# Side-chain changes in a minibinder against a DUF2959 domain-containing protein

The target is a DUF2959 domain-containing protein.

Target sequence: MKRLITSSLIAATLLLTGCQTAYYGAMEKVGYHKRDIMVDRVKAAKESQEDAQKEFSSALEEMQALLNHNGGNLEKAYNKAKDEYESAQSAADDVSNRINKVEDVAEALFDEWQTEIAEISKASLRRNSETKLKETRRSYEQLIKTMRRAESKMPPILTAMKDNMLYLKHNLNAQAIGAIKGEFASLQTDISGLIKEMNKSINESTRFIEALENAKG

Starting binder sequence: SITDILITIVTIKITIVQTKMAIVRKKLAKSEKAKAAAPFGSPEPDEAGYEIRGYRKTLRAYSRTLDALKDRLRDLQGQQIEERAAAAQ

Here is the predicted structure of the unmutated complex.
Amino acid sequence: MKRLITSSLIAATLLLTGCQTAYYGAMEKVGYHKRDIMVDRVKAAKESQEDAQKEFSSALEEMQALLNHNGGNLEKAYNKAKDEYESAQSAADDVSNRINKVEDVAEALFDEWQTEIAEISKASLRRNSETKLKETRRSYEQLIKTMRRAESKMPPILTAMKDNMLYLKHNLNAQAIGAIKGEFASLQTDISGLIKEMNKSINESTRFIEALENAKG
Amino acid sequence: SITDILITIVTIKITIVQTKMAIVRKKLAKSEKAKAAAPFGSPEPDEAGYEIRGYRKTLRAYSRTLDALKDRLRDLQGQQIEERAAAAQ
Repeated sequence: MKRLITSSLIAATLLLTGCQTAYYGAMEKVGYHKRDIMVDRVKAAKESQEDAQKEFSSALEEMQALLNHNGGNLEKAYNKAKDEYESAQSAADDVSNRINKVEDVAEALFDEWQTEIAEISKASLRRNSETKLKETRRSYEQLIKTMRRAESKMPPILTAMKDNMLYLKHNLNAQAIGAIKGEFASLQTDISGLIKEMNKSINESTRFIEALENAKG
Repeated sequence: SITDILITIVTIKITIVQTKMAIVRKKLAKSEKAKAAAPFGSPEPDEAGYEIRGYRKTLRAYSRTLDALKDRLRDLQGQQIEERAAAAQ
């Protein structure tokens, strides 16, 4: 009995959103609400990666200026580089938090969708929904993989920046700056690689958002 | 109901934060344009760079506030659905 009632609720949601009863309104909320949350969270994760690209680029720029400092106020150049490192750390934290939120809603959406498929009596509708679920899950798995790959490149870069700032904190002079100059080429390479992986993730986010919005519409 | 009022309040707060973020995004774009137009190799201080850092920090703080407000709104909407279902009993 519960399976037939559940199947009728899902079918009514698929037909129209203008149902006049609180019963149909509640069912519309369940299915479309999680999908809308997922789209919103993927957009937020995309934006945080765009912000992180700018912050890591700015941090690299200020590190280069500090390491190539020739006279002038060395303490001011150090403080600029330190501020940009802290901003890059903050941007990285936002990326991680937003990816976690995408995973949370995706898991809930796919679990609910899988359960609802089991309640569909008509084989042709069940098979069609299984195909759409499989396609959406595959797209999601590609998206989250590219997001996590980009995310994973941030900790070693931030650790290298932090170590440089901590070393210079108590040794701010030309000799100490010279000692860390050799690491700049590696840092520049690593940040360039991070930005490239973030571009892949941003592009996958756009494709995923479009796919979900077109399936809705 | 009280839940309906709270939903309205949180929706207004979301709109306010989004409006503030839009204003800061315009200021950020102006500062970024000014920095890009600066002569090559310009010495310190870089006032456009200072402004850019401040605006990015502000936008991140607003983004965190917006995330929390959206979570609160979704909780309230869930409560509203349950209350309306119970009233229909």

All structures and changes in binding described here are a computational model's predictions, not laboratory observations.

## 1. R53->L

The first mutation, R53->L, lies in helix 2 of the binder. The starting design has no reliable placement on the target, so R53 has no contacts we can name.

The mutant ranks far better and becomes the parent sequence, on which further mutations are made. L53 rests against target D83 and E84. Arginine might seem the natural partner for two acids, but those residues also offer carbon surface, and leucine probably fits against it more snugly.

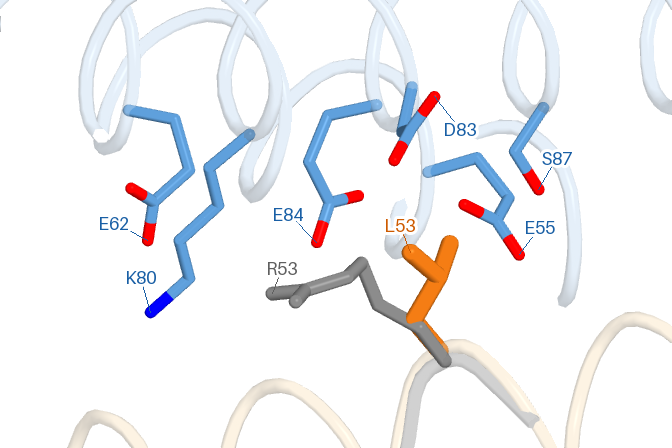
Binder mutation R53->L, with the old side chain in gray, the new one in orange, and target E55, E62, K80, D83, E84 and S87 in blue. The close-ups each come from a single predicted structure, whose polar contacts are dashed; some don't hold up in repeat predictions, and the text doesn't count them.

## 2. P45->W

P45->W changes a residue near the beginning of binder helix 2, where the proline makes no lasting contact with the target.

The calculation strongly favors this mutant, and W45 joins L53 in the parent sequence. The tryptophan lies against target E61, E62 and A65. The binder also shifts, bringing its F40 onto target Q64 and A65, and its D46 near the similarly charged target E62. The broad indole ring and the newly engaged phenylalanine likely bury enough surface to outweigh that repulsion.

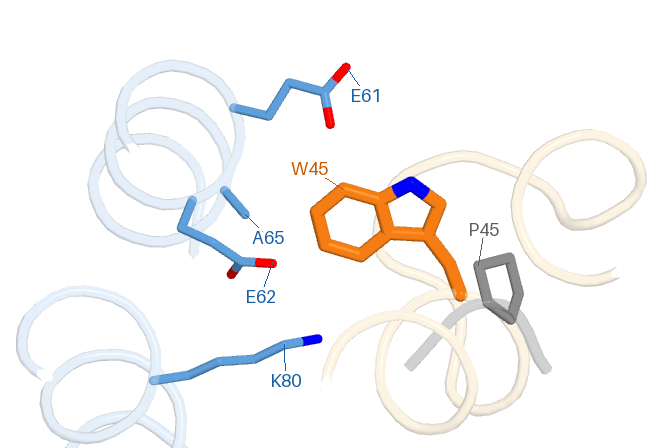
P45->W in the binder, shown with target E61, E62, A65 and K80.

## 3. K57->L

Binder K57, in helix 2, only grazes target S87. K57->L exchanges its long, charged side chain for a branched hydrocarbon.

By the score, the mutant is far inferior to the parent sequence, so K57 stays. The model can no longer place the binder with confidence. The lysine's faint contact does not explain so large an effect, although its charge may matter near the target's acidic residues.

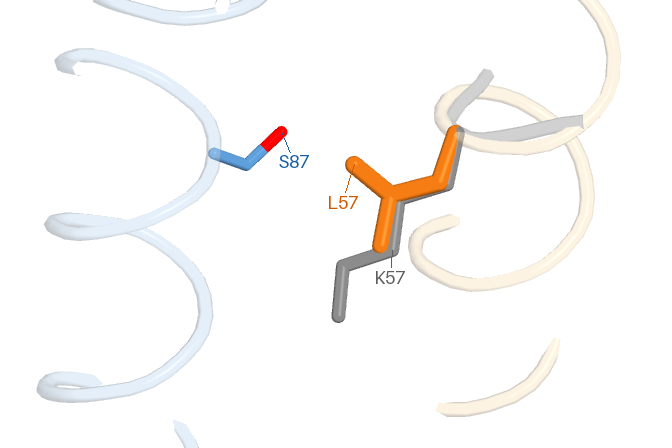
Binder mutation K57->L beside target S87.

## 4. F40->K

F40 sits in a binder loop and leans on target Q64 and A65. F40->K replaces its ring with a flexible, positively charged chain.

This mutant ranks worse and is set aside. K40 only brushes target Q64, and the binder moves. Its R64 gains a hydrogen bond to the backbone of target S90 and its D46 leaves target E62, but its W45 loses target A65. The phenylalanine probably helps seat this end of the binder by covering a small nonpolar patch.

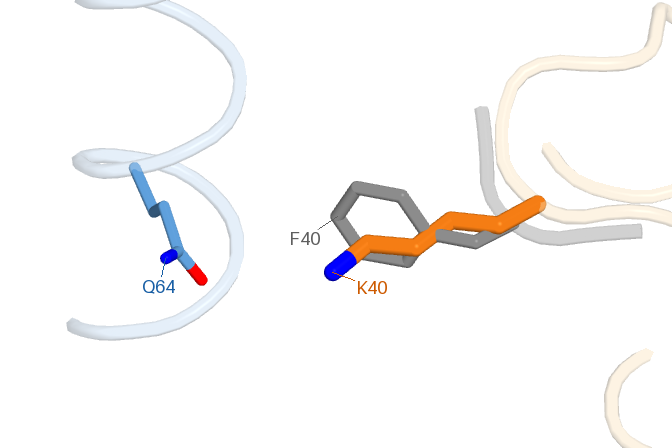
F40->K near target Q64, with the old binder superimposed on the new pose.

## 5. R60->K

R60->K preserves a positive charge in binder helix 2. The arginine forms salt bridges with target D51 and E55, hydrogen bonds to target S87, and lies along target E55, S90, A91 and D94.

The mutation is disfavored by the calculation, and the parent sequence keeps R60. Lysine retains the E55 salt bridge, the S87 hydrogen bond and the contact with S90, but gives up the rest. The pose changes, and binder R64 loses its packing against target D94. Arginine's flat guanidinium group can apparently reach more partners at once than lysine's single amine.

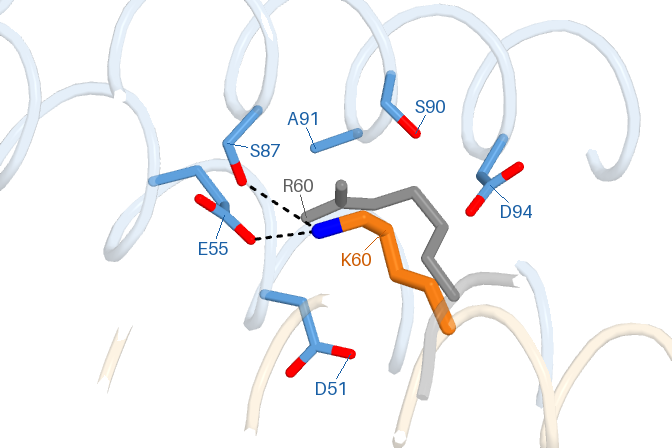
Binder mutation R60->K among target D51, E55, S87, S90, A91 and D94.

## 6. R64->F

One turn along helix 2, binder R64 hydrogen bonds to target S90 and both touches and forms a salt bridge with target D94. R64->F puts an aromatic ring here.

The mutant ranks far worse and is dropped. F64 makes only glancing contact with target R98. Elsewhere, binder S63 gains a hydrogen bond to target R98, and binder D71 and R74 gain hydrogen bonds to target Y23, while D71 loses its salt bridge to target R41. The likely problem is that phenylalanine can replace neither of the arginine's polar interactions.

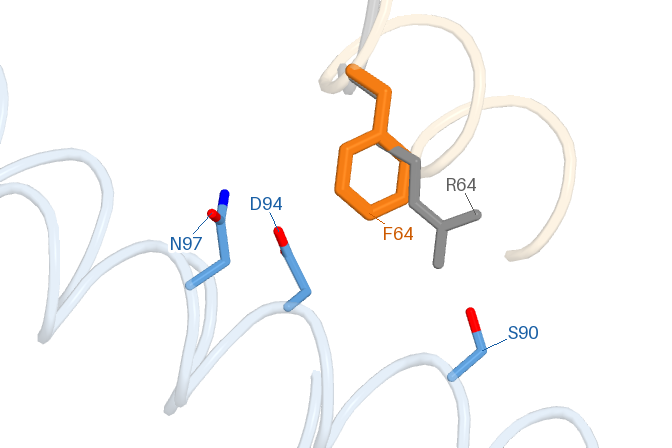
R64->F in the binder, with target S90, D94 and N97.

## 7. L53->A

L53->A trims the helix 2 leucine, which rests on target D83 and E84, to a methyl group.

Alanine is inferior by the score, so L53 remains. A53 scarcely reaches target E84. Binder W45 loses contact with target E61 and binder R60 loses its hydrogen bond to target S87, though binder R64 gains one to the backbone of target S90. This suggests that leucine's bulk is useful in itself, beyond any benefit of removing the original arginine.

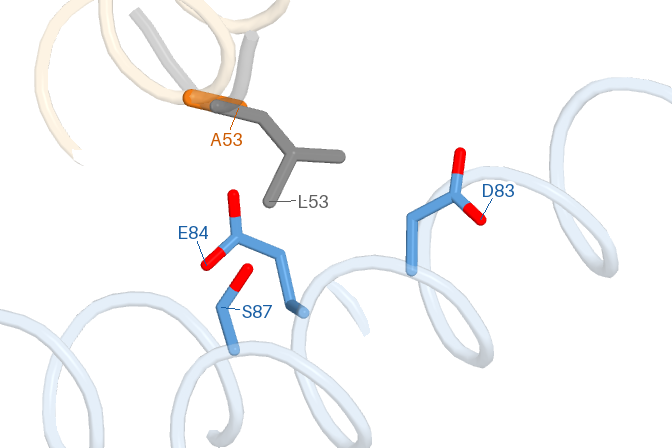
Binder mutation L53->A facing target D83, E84 and S87.

## 8. D46->Y

Binder D46, early in helix 2, makes a salt bridge and a backbone hydrogen bond with target K80, but also sits near the negative charge of target E62. D46->Y substitutes a neutral aromatic side chain.

The calculation has no clear preference, and the parent sequence is unchanged. Y46 lies against target A77 and K80. New packing and relief from repulsion may roughly repay the lost polar bonds.

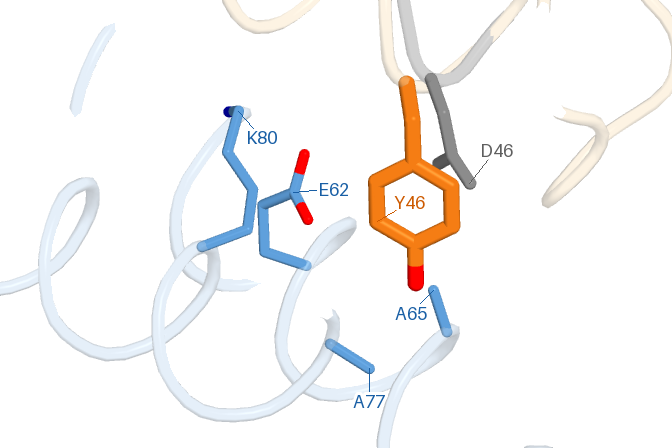
D46->Y in the binder, alongside target E62, A65, A77 and K80.

## 9. D71->W

Farther along helix 2, binder D71 forms salt bridges with target R41 and K101. D71->W replaces this small acid with the largest aromatic side chain.

The result ranks worse than the parent sequence and is not kept. W71 has only marginal contact with target R41. As the binder shifts, its K70 loses a salt bridge to target D40 and its R64 loses packing against target D94. A site flanked by two positive charges seems to need a complementary charge more than added bulk.

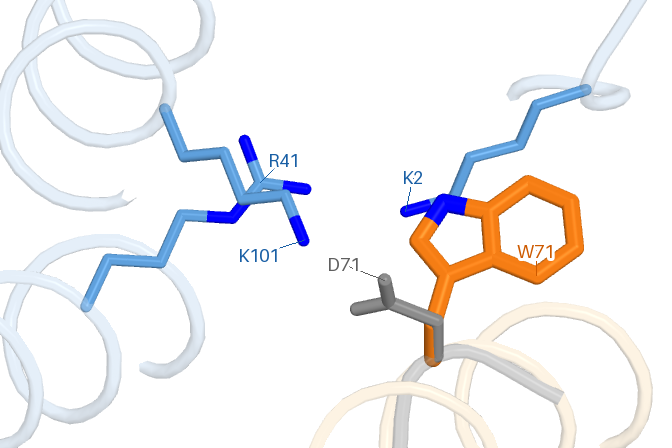
Binder mutation D71->W with target K2, R41 and K101.

## 10. L53->R

L53->R restores the starting residue in binder helix 2, now with W45 present. The leucine it replaces sits against target D83 and E84.

The calculation strongly disfavors the reversal, and leucine is retained. Once again the binder has no dependable pose, so W45 cannot compensate. Leucine leads the three residues tried here, plausibly because alanine is too small to fill the space and arginine too long and polar to settle into it.

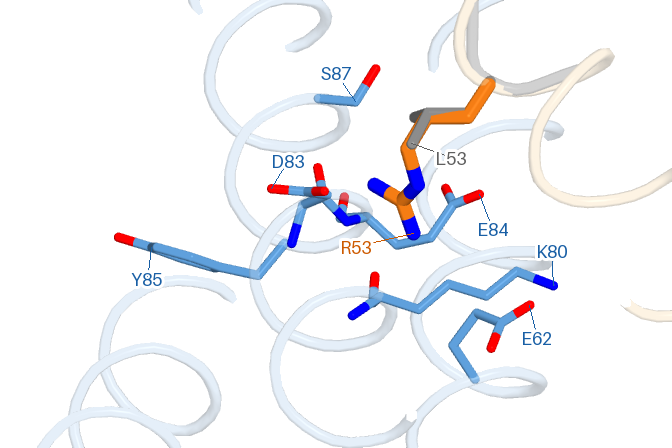
The L53->R mutant overlaid on the earlier design's pose, with target E62, K80, D83, E84, Y85 and S87.

## 11. R64->T

R64->T places a short polar residue in binder helix 2, where arginine hydrogen bonds to target S90 and pairs with target D94.

This mutant is inferior by the score, and R64 stays. T64 loses both partners and just skims target R98. Threonine costs less than phenylalanine does, but both results point to a need for arginine's reach and positive charge.

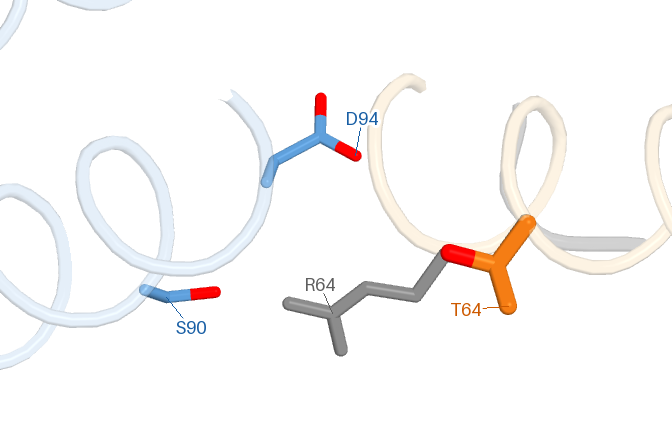
Binder mutation R64->T opposite target S90 and D94.

## 12. R74->Y

Binder R74, late in helix 2, touches target I37 and forms a salt bridge with target D40, while lying near the positive charge of target R41. The mutation is R74->Y.

The mutant is superior by the score and becomes the parent sequence. Y74 nestles against target H33, I37 and D40, with a hydrogen bond to D40 and a backbone hydrogen bond to H33. Binder I81 now meets H33 too. Meanwhile, binder R60 trades its salt bridge with target D51 for one with target D94, against which binder R64 no longer packs. Tyrosine probably helps by covering more surface and keeping a polar link to D40 without repelling R41.

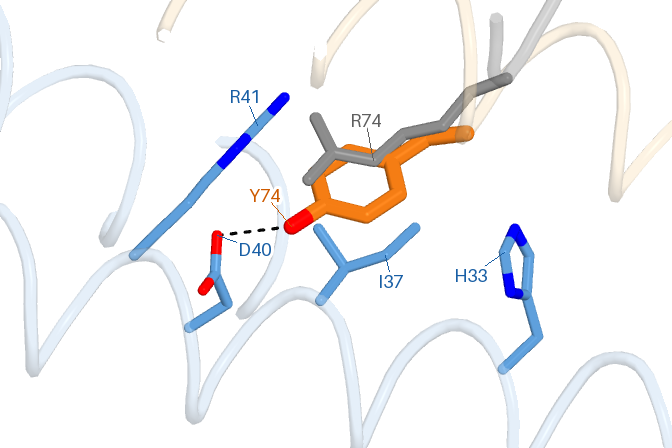
R74->Y in the binder, amid target H33, I37, D40 and R41.

## 13. Y50->A

In helix 2, binder Y50 lies across target K76 and K80. Y50->A removes its ring and hydroxyl group.

The mutant ranks about level with the parent sequence, which keeps Y50. A50 has no persistent contact with the target. The tyrosine's contact with two flexible lysines therefore appears to contribute little, even though it looks useful in the modelled structure.

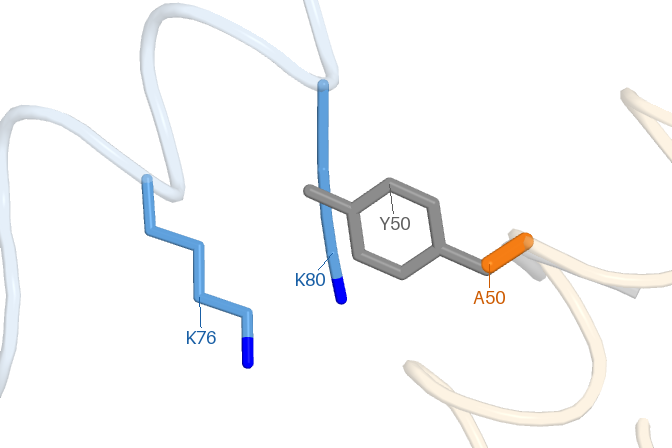
Binder mutation Y50->A next to target K76 and K80.

## 14. K70->H

Binder K70, also in helix 2, rests against target D40 and forms a salt bridge with it. K70->H introduces a shorter, mostly neutral side chain.

The two sequences are about equal by the score, so K70 remains. H70 does not steadily engage the target, binder Y74 loses its packing against D40, and binder R60 gains packing against target E55. The lysine's salt bridge may be worth little because water competes for both charges.

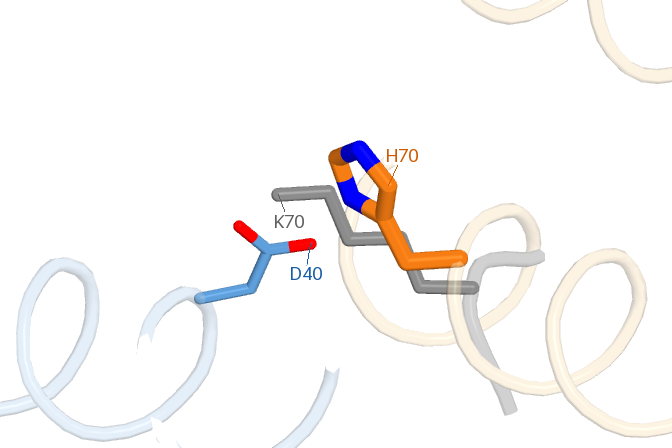
K70->H in the binder, shown with target D40.

## 15. Y50->D

Y50->D returns to the helix 2 tyrosine that contacts target K76 and K80, this time supplying a negative charge.

The mutation is neither favored nor disfavored by the calculation and is not carried forward. D50 forms a salt bridge with target K80, while binder L53 loses contact with target E84. Since tyrosine, alanine and aspartate fare alike, this position appears tolerant.

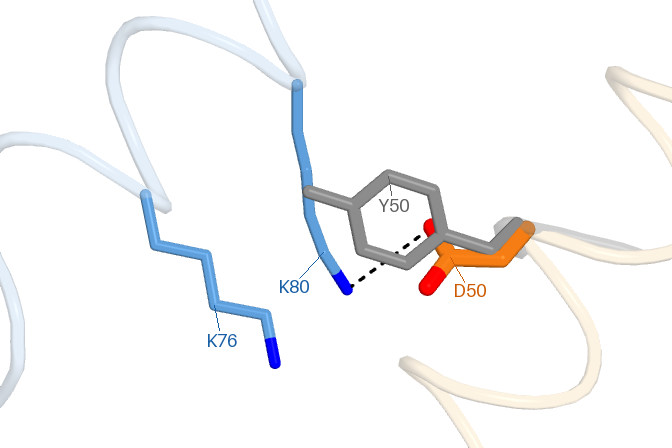
Binder mutation Y50->D near target K76 and K80.

## 16. D46->S

D46->S puts a small, neutral residue in place of the helix 2 aspartate, which bonds to target K80 and lies close to target E62.

The ranking is essentially unchanged, and D46 stays. S46 keeps the backbone hydrogen bond to K80 and replaces the salt bridge with another hydrogen bond, while binder Y50 loses contact with target K76. As with tyrosine here, removing an attraction and a repulsion together may leave little net change.

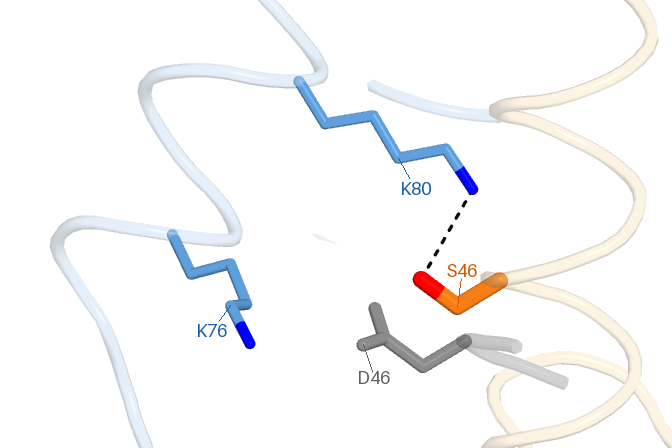
D46->S in the binder, with target K76 and K80.

## What this target wants from a binder

The best design carries R53->L, P45->W and R74->Y. It ranks far better than the start, and its interface is predicted with confidence.

Final binder sequence: SITDILITIVTIKITIVQTKMAIVRKKLAKSEKAKAAAPFGSPEWDEAGYEILGYRKTLRAYSRTLDALKDRLYDLQGQQIEERAAAAQ

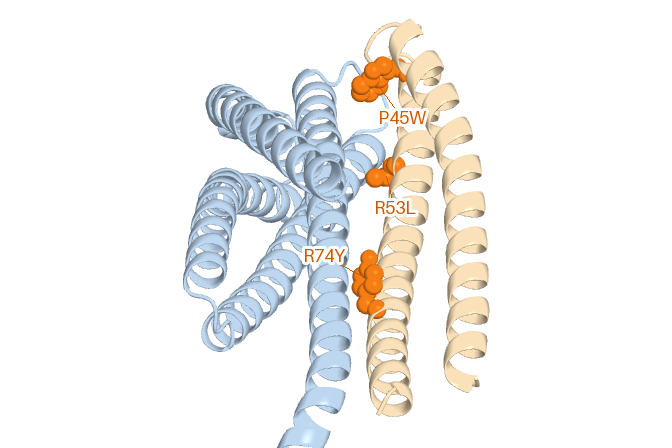
The whole final complex, with the target in pale blue, the binder in pale orange, and the side chains that differ from the start as orange spheres.

The predictions favor a binder whose second helix combines close packing with well-placed charges. At one end, they favor aromatic rings at binder F40 and W45, covering target E62, Q64 and A65. Next comes a medium-sized hydrophobic residue, binder L53, against target D83 and E84. At the other end, binder Y74 offers a ring and hydrogen bonding to the patch formed by target H33, I37 and D40.

Between these sites, the calculation prefers arginines at binder positions 60 and 64, reaching target E55, S87, S90 and D94, and an acid at binder position 71 for target R41 and K101. It also prefers lysine to leucine at binder position 57, for reasons the contacts leave unclear. Binder positions 46, 50 and 70 tolerate the replacements tried. Binder R25, K35 and D67 form modelled salt bridges with target E47, E61 and R98, respectively, but no mutant tests their importance.

To preserve predicted binding, avoid arginine or alanine at binder position 53, lysine in place of F40 or R60, and uncharged replacements like those tried at K57, R64 and D71.